# Side-chain swaps in a minibinder against a ChsH2 OB-fold protein

The target is a bacterial ChsH2 C-terminal OB-fold domain-containing protein.

Target sequence: MPEDFDRADCFTVEGKMALPYTYFAGKVGSRFITTLRDQKKILGVKCKTCNKVFVPPRQTCALCMEDVRENWVELKNEGEVTNYTVVRYDDRHLPRKAPFILAMVKLAGADTPMVHILEGIRPEKVKIGLKVKPVFAKEPTNTILDIDHFEPL

Starting binder sequence: GGFHFPFISFELLFFIQEAMETLARNRNNRDKAMAVIKRDLEDYDDSDFPDDFTKEEVLELAEEFFKEVEKNGYDGQELFKYFVENFFGPS

Nothing here has been measured: every structure and every outcome is a prediction.

## Helices 1 and 2 and the neighboring loops

The binder's Phe14, on helix 1, rests against the target's Pro56, Met114, Val115 and Ile144. What does adding a hydroxyl with F14Y do?

The candidate ranks about level with the starting design, which is retained. Tyr14 keeps those neighbors and adds hydrogen bonds to the target's His116 and the backbone of Val115. The new bonds may only repay the cost of taking a hydroxyl out of water.

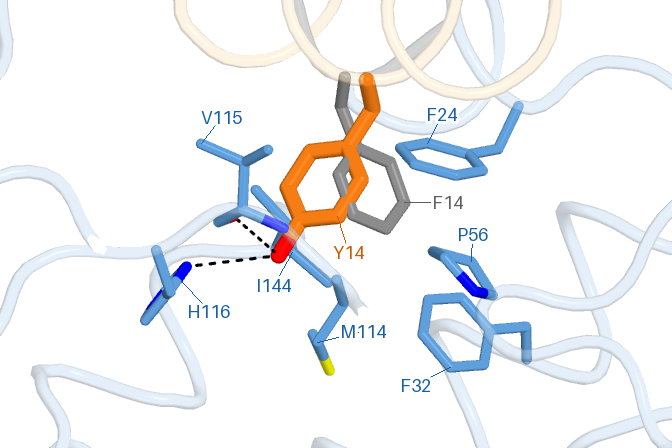
F14Y near target Pro56, Val115 and His116, with the old side chain in gray, the new one in orange and target residues in blue. Each close-up shows one of several predicted models, with close polar atoms joined by dashes; some don't hold up in repeat predictions, and the text doesn't count them.

Asp48, in a binder loop, only grazes the target's Thr22, Tyr23 and Phe24. How does D48F fare?

It ranks better and becomes the best design so far. Phe48 lies against the target's Tyr23, and the binder settles into a different position. An aromatic ring probably suits this neighbor better than a carboxylate, which prefers to stay hydrated.

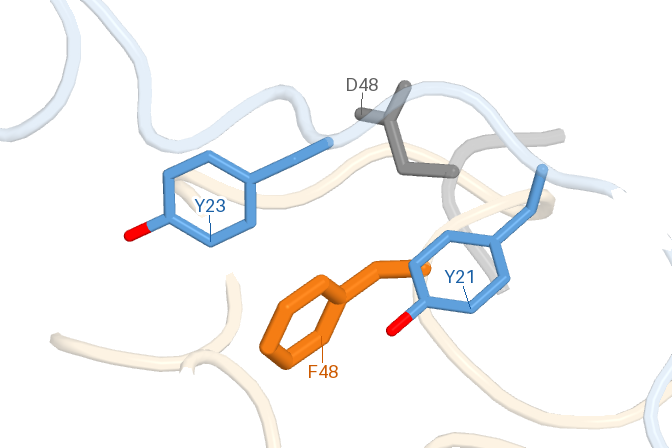
D48F beside target Tyr21 and Tyr23, with the old binder overlaid on the new pose.

On helix 2, the binder's Val36 touches the target's Thr60 and Met65. Does the extra carbon of V36I matter?

This candidate comes out ahead in the prediction, so Ile36 is carried forward with Phe48. Isoleucine keeps valine's contacts and also reaches the target's Ala62, plausibly filling spare room with a similarly branched shape. Elsewhere, binder Gln17 gains a hydrogen bond to the backbone of target Val115.

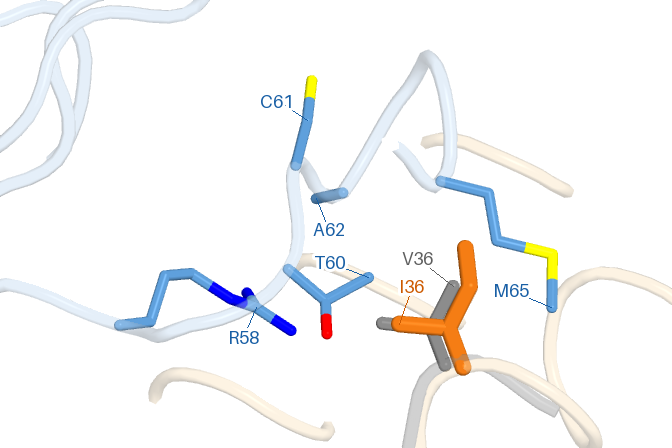
V36I among target Arg58, Thr60, Cys61, Ala62 and Met65.

The binder's Phe7, in the loop before helix 1, sits against the target's His93, Leu94 and Pro95. What follows from F7K?

The design ranks worse, and Phe7 stays. Lys7 turns to the target's Tyr89 and Asp91, hydrogen bonding to the tyrosine. These contacts apparently cannot replace a broad ring lying along the target loop.

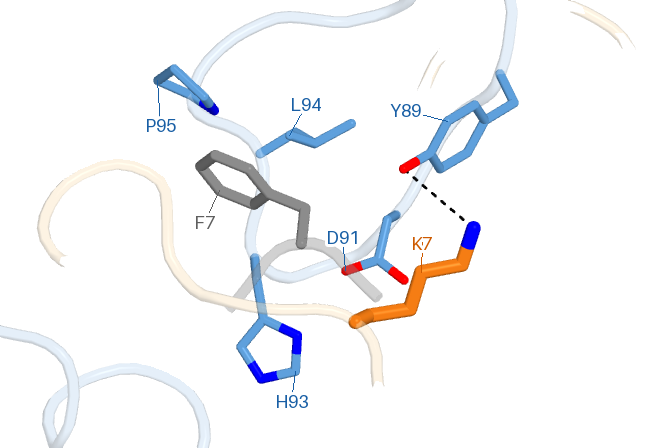
F7K with target Tyr89, Asp91, His93, Leu94 and Pro95.

Binder Phe48 leans on the target's Tyr23. How does F48L, nonpolar but without a ring, compare?

It falls behind the best design so far and is dropped. Leu48 still meets Tyr23, but binder Phe7 loses target Pro95 and binder Phe10 loses target Ile117. Nonpolar character alone seems insufficient at position 48, where shape may influence how the rest of the binder sits.

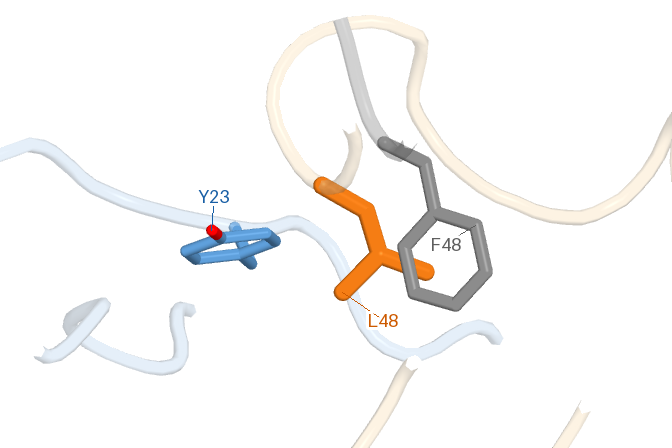
F48L next to target Tyr23.

## The target's Arg58 loop and Val115 strand

The binder's Asn26, on helix 1, hydrogen bonds to the backbone of the target's Ala62. What happens with N26K?

The candidate ranks far worse, so Asn26 remains. Lys26 finds no lasting partner on the target, and the binder moves, with its Phe7 and Phe10 giving up contacts along the target's His93 to Pro95. The short amide likely fixes helix 1 in a way that a long, flexible lysine cannot.

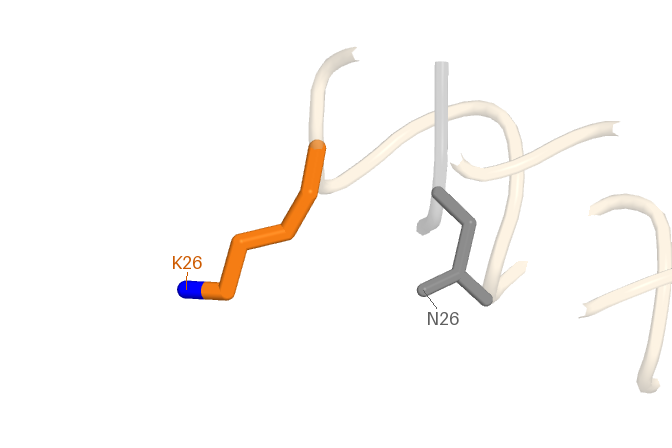
N26K, with the old binder overlaid on the new pose and no target residue near enough to draw.

In binder helix 1, Leu13 only brushes target Val115, while Phe14 contacts target Phe24, Pro56, Met114, Val115 and Ile144. Where does L13M/F14R land?

It comes out behind, and neither swap is kept. Met13 makes only glancing contact. Arg14 hydrogen bonds to the Val115 backbone but gives up Phe24 and Pro56. A charge in this largely nonpolar patch may be costly, although the effects of the two swaps cannot be separated.

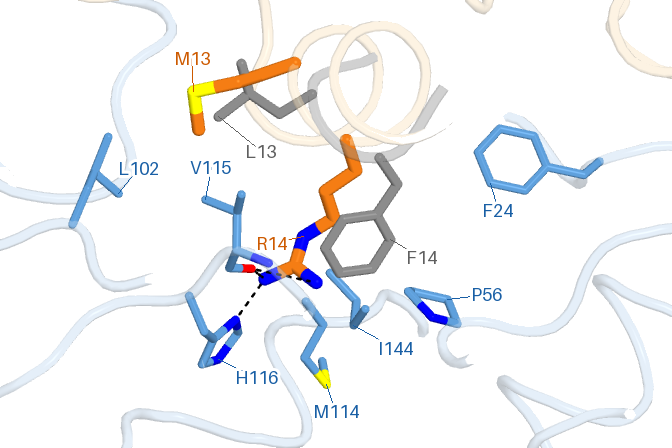
L13M/F14R with target residues including Phe24, Pro56, Leu102 and Val115.

Binder Asp40, on helix 2, forms a salt bridge with target Arg58 and a hydrogen bond with target Thr60. Binder Val84, on helix 4, touches target Thr85. What is the effect of D40N/V84A?

The prediction puts this pair far behind, and it is discarded. Asn40 still hydrogen bonds to the target loop, but a neutral amide cannot keep the salt bridge. Ala84 still reaches Thr85, and the binder as a whole is displaced. The lost charge pair is a likely cause, though the smaller side chain at position 84 may contribute.

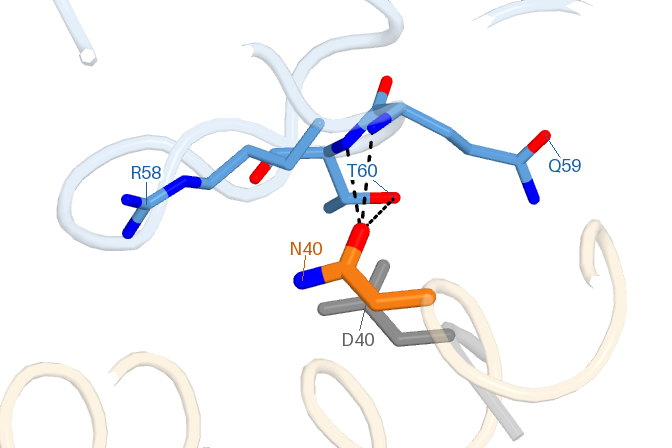
D40N facing target Arg58, Gln59 and Thr60.

The binder's Phe80, on helix 4, covers the target's Met104 and Val115. How does the design respond to F80G?

It ranks worse, leaving Phe80 in place. Gly80 scarcely reaches the target, and a new contact from binder Phe83 to Met104 evidently does not compensate. Removing the ring probably leaves nonpolar surface poorly covered, and glycine also tends to loosen a helix.

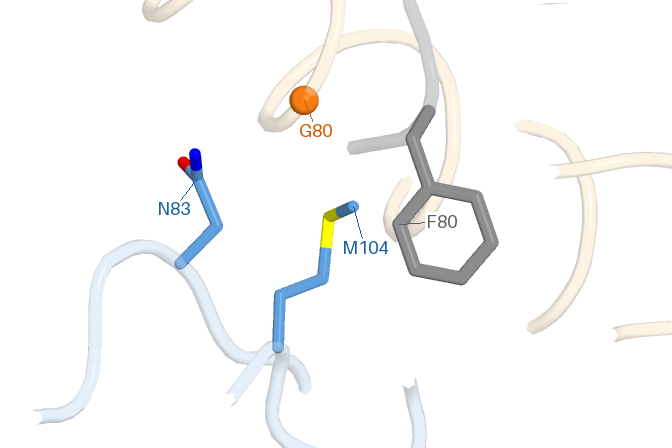
F80G near target Asn83 and Met104, with the old binder overlaid on the new pose.

## The edge around the target's Tyr23

Asp43, on binder helix 2, lies at the fringe of the target's Tyr23, Ala25, Gly26 and Gln59. What does D43H bring?

The candidate ranks worse and is set aside. His43 rests against Gln59 and hydrogen bonds to it, while binder Arg39 loses its packing against target Thr60. These contacts do not clearly explain the result.

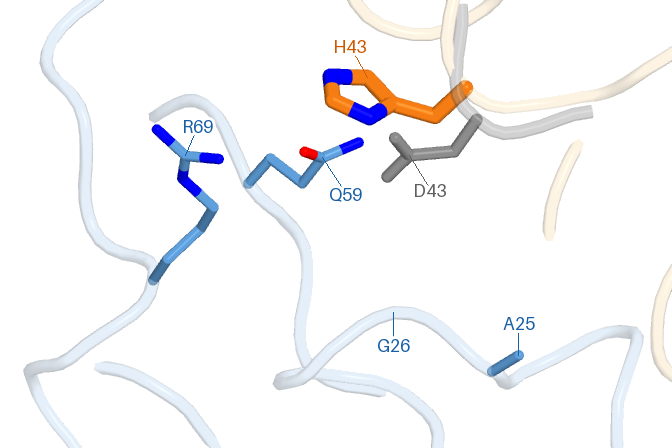
D43H with target Ala25, Gly26, Gln59 and Arg69.

The ring of binder Phe48 has target Tyr23 as its partner. What if F48Y gives that ring a hydroxyl?

Tyrosine comes out behind in the prediction, so Phe48 is retained. Tyr48 spreads over the target's Tyr23, Phe24 and Ala25, yet binder Tyr44 loses Tyr23 and binder Phe7 loses target Leu94 and Pro95. As with leucine, a local change seems to disturb the fit farther away.

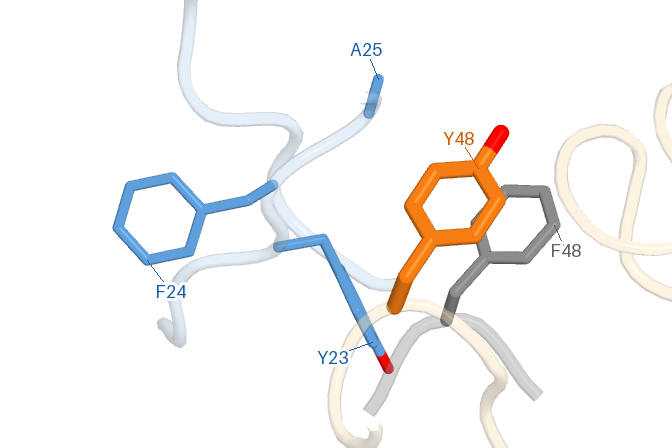
F48Y beside target Tyr23, Phe24 and Ala25, with the old binder overlaid on the new pose.

Binder Glu11, on helix 1, contacts target Phe24, while binder Asp43 only skims the surface near target Ala25 and Gln59. How does shortening both with E11D/D43S turn out?

It ranks worse, and both swaps are dropped. Neither new residue makes more than faint contact, and the binder repositions, its Phe7 leaving target His93, Leu94 and Pro95. Asp11 may be too short, or the charge at position 43 may matter, since D43H also removed it. This candidate cannot distinguish the two.

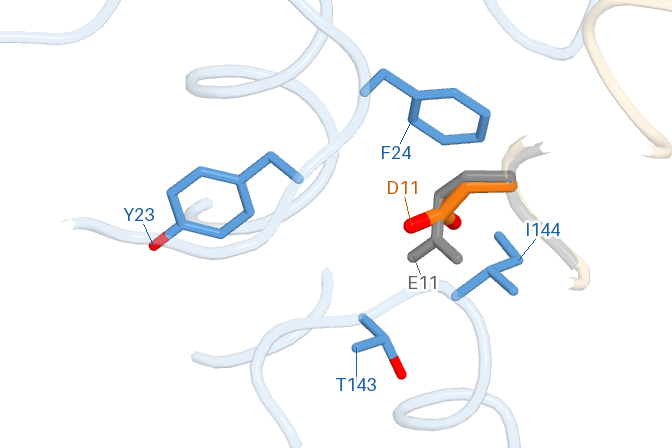
E11D near target Tyr23, Phe24, Thr143 and Ile144.

## The target's strands at Thr85 and His116

The binder's Glu85, on helix 4, lies against the target's Thr85 and hydrogen bonds to it. What comes of turning the acid into an amide with E85Q?

The design ranks far worse, and Glu85 stays. Despite its similar size, Gln85 holds no consistent contact with the target, and binder Phe7, Glu11 and Gln17 lose contacts too. The carboxylate may be the better acceptor for threonine's hydroxyl, helping to hold helix 4 in place.

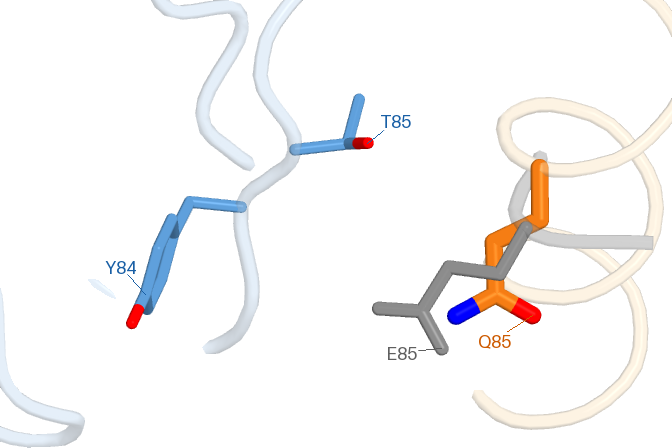
E85Q opposite target Tyr84 and Thr85.

Binder Phe10, on helix 1, nestles among the target's Pro95, Leu102, Ile117, Ile144 and Leu145. How does F10Y rank?

It comes out behind the best design so far and is not kept. Tyr10 retains most of those neighbors and hydrogen bonds to target His116 and the Ile117 backbone, while binder Phe7 slips off target Leu94 and Pro95. Accommodating a hydroxyl in this greasy pocket probably costs more than the bonds return.

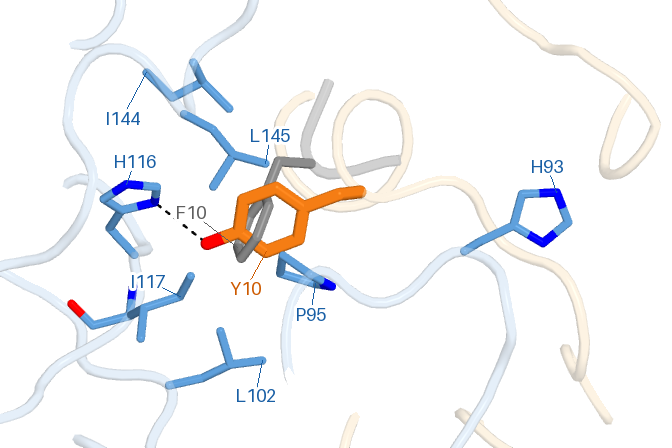
F10Y among target residues including Pro95, Leu102, His116 and Ile117.

Binder Glu85 offers target Thr85 both surface contact and a hydrogen bond. What does the nonpolar swap E85M do there?

This candidate comes out far behind, so glutamate is kept. Met85 lies against the target's Tyr84 and Thr85 without the hydrogen bond, and the binder changes position. Since glutamine also ranks far worse, the likeliest reading is that the carboxylate itself matters.

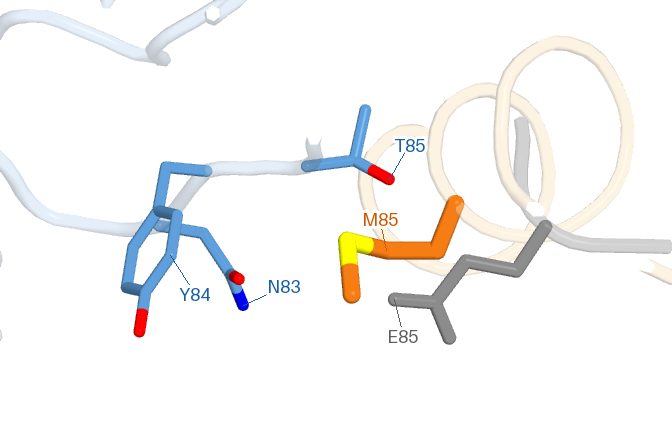
E85M with target Asn83, Tyr84 and Thr85.

## Around the target's Met65 and Pro56

Ala35, on binder helix 2, touches the target's Met65. What is the result of A35D?

It ranks worse, and Ala35 remains. Asp35 still meets Met65, but binder Glu11 and Tyr44 both lose target Phe24. A carboxylate is probably a poor neighbor for methionine, and aspartate favors a helix less than alanine does.

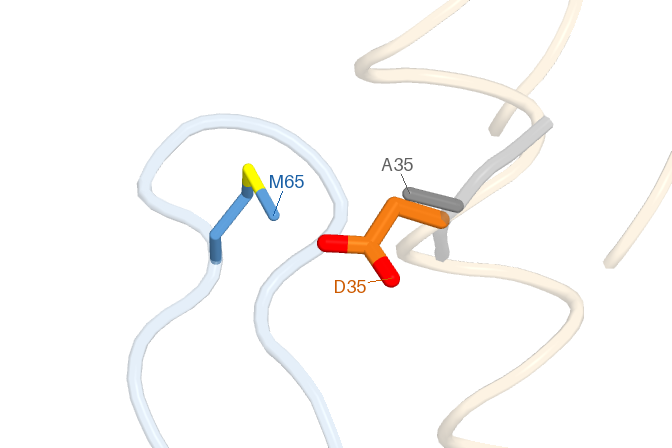
A35D next to target Met65.

Binder Phe14 spans the target's Phe24, Pro56, Met114, Val115 and Ile144, while Ser47, in a binder loop, hardly reaches target Met17. How does F14N/S47E compare?

The pair ranks better, and both swaps are carried forward. Asn14 keeps Pro56 and Val115 and hydrogen bonds to the Val115 backbone, Glu47 just grazes Phe24, and binder Glu11 gains contact with target Thr143. The backbone bond alone is an unlikely explanation, because Tyr14 and Arg14 make it too. A compact, neutral amide may form it more comfortably, but Glu47 could also be responsible, and neither swap is tried alone.

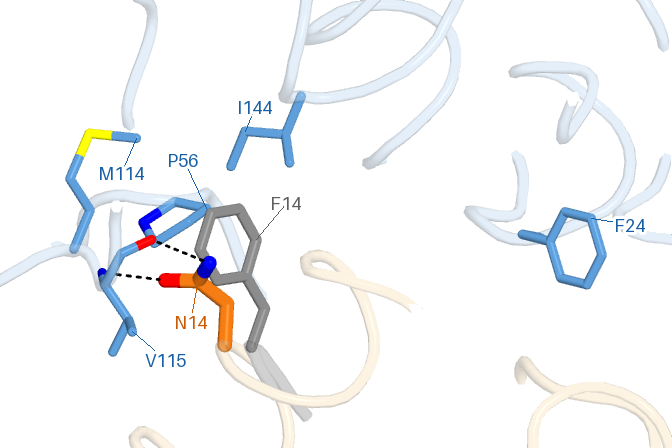
F14N with target Phe24, Pro56, Met114, Val115 and Ile144.

## The interface as a whole

The best design overall carries F14N/V36I/S47E/D48F. It ranks far better than the starting design, and its interface is predicted with confidence.

Final binder sequence: GGFHFPFISFELLNFIQEAMETLARNRNNRDKAMAIIKRDLEDYDDEFFPDDFTKEEVLELAEEFFKEVEKNGYDGQELFKYFVENFFGPS

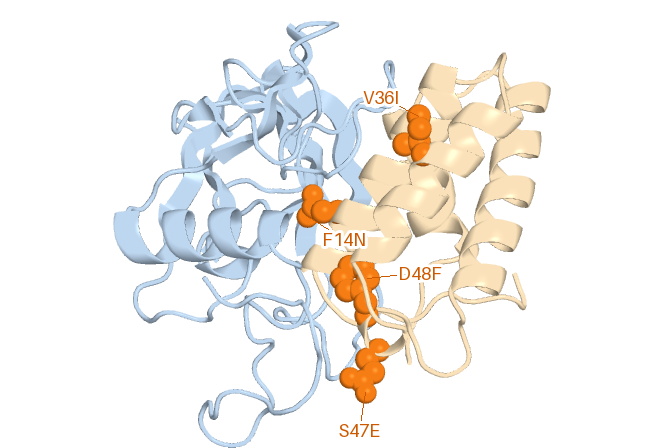
The final complex, with the target in pale blue, the binder in pale orange and the side chains that differ from the start as orange spheres.

The predictions favor phenylalanine at binder positions 7, 10, 48 and 80. These rings meet, respectively, the target's loop from His93 to Pro95, the pocket around Leu102 and Ile117, Tyr23 (a contact seen when Phe48 is introduced, though not in the final model), and the Met104 and Val115 patch. At binder position 36, isoleucine is preferred to valine against target Thr60, Ala62 and Met65.

The favored polar contacts join binder Asn26 to the backbone of target Ala62, binder Glu85 to target Thr85 and, on the evidence of a paired swap, binder Asp40 to target Arg58. Candidates that disturb these fall furthest behind. Binder position 14 need not be aromatic, as a small amide serves well there alongside Glu47.

The predictions argue against lysine at binder positions 7 and 26, aspartate at 35, histidine at 43, glycine at 80, a neutral side chain at 85, leucine at 48 and a ring hydroxyl at 10 or 48. They do not reliably reward extra hydrogen bonds, and many lower-ranked candidates loosen binder Phe7 from a distance. They favor a side chain that suits its own patch of the target while leaving the other anchors seated.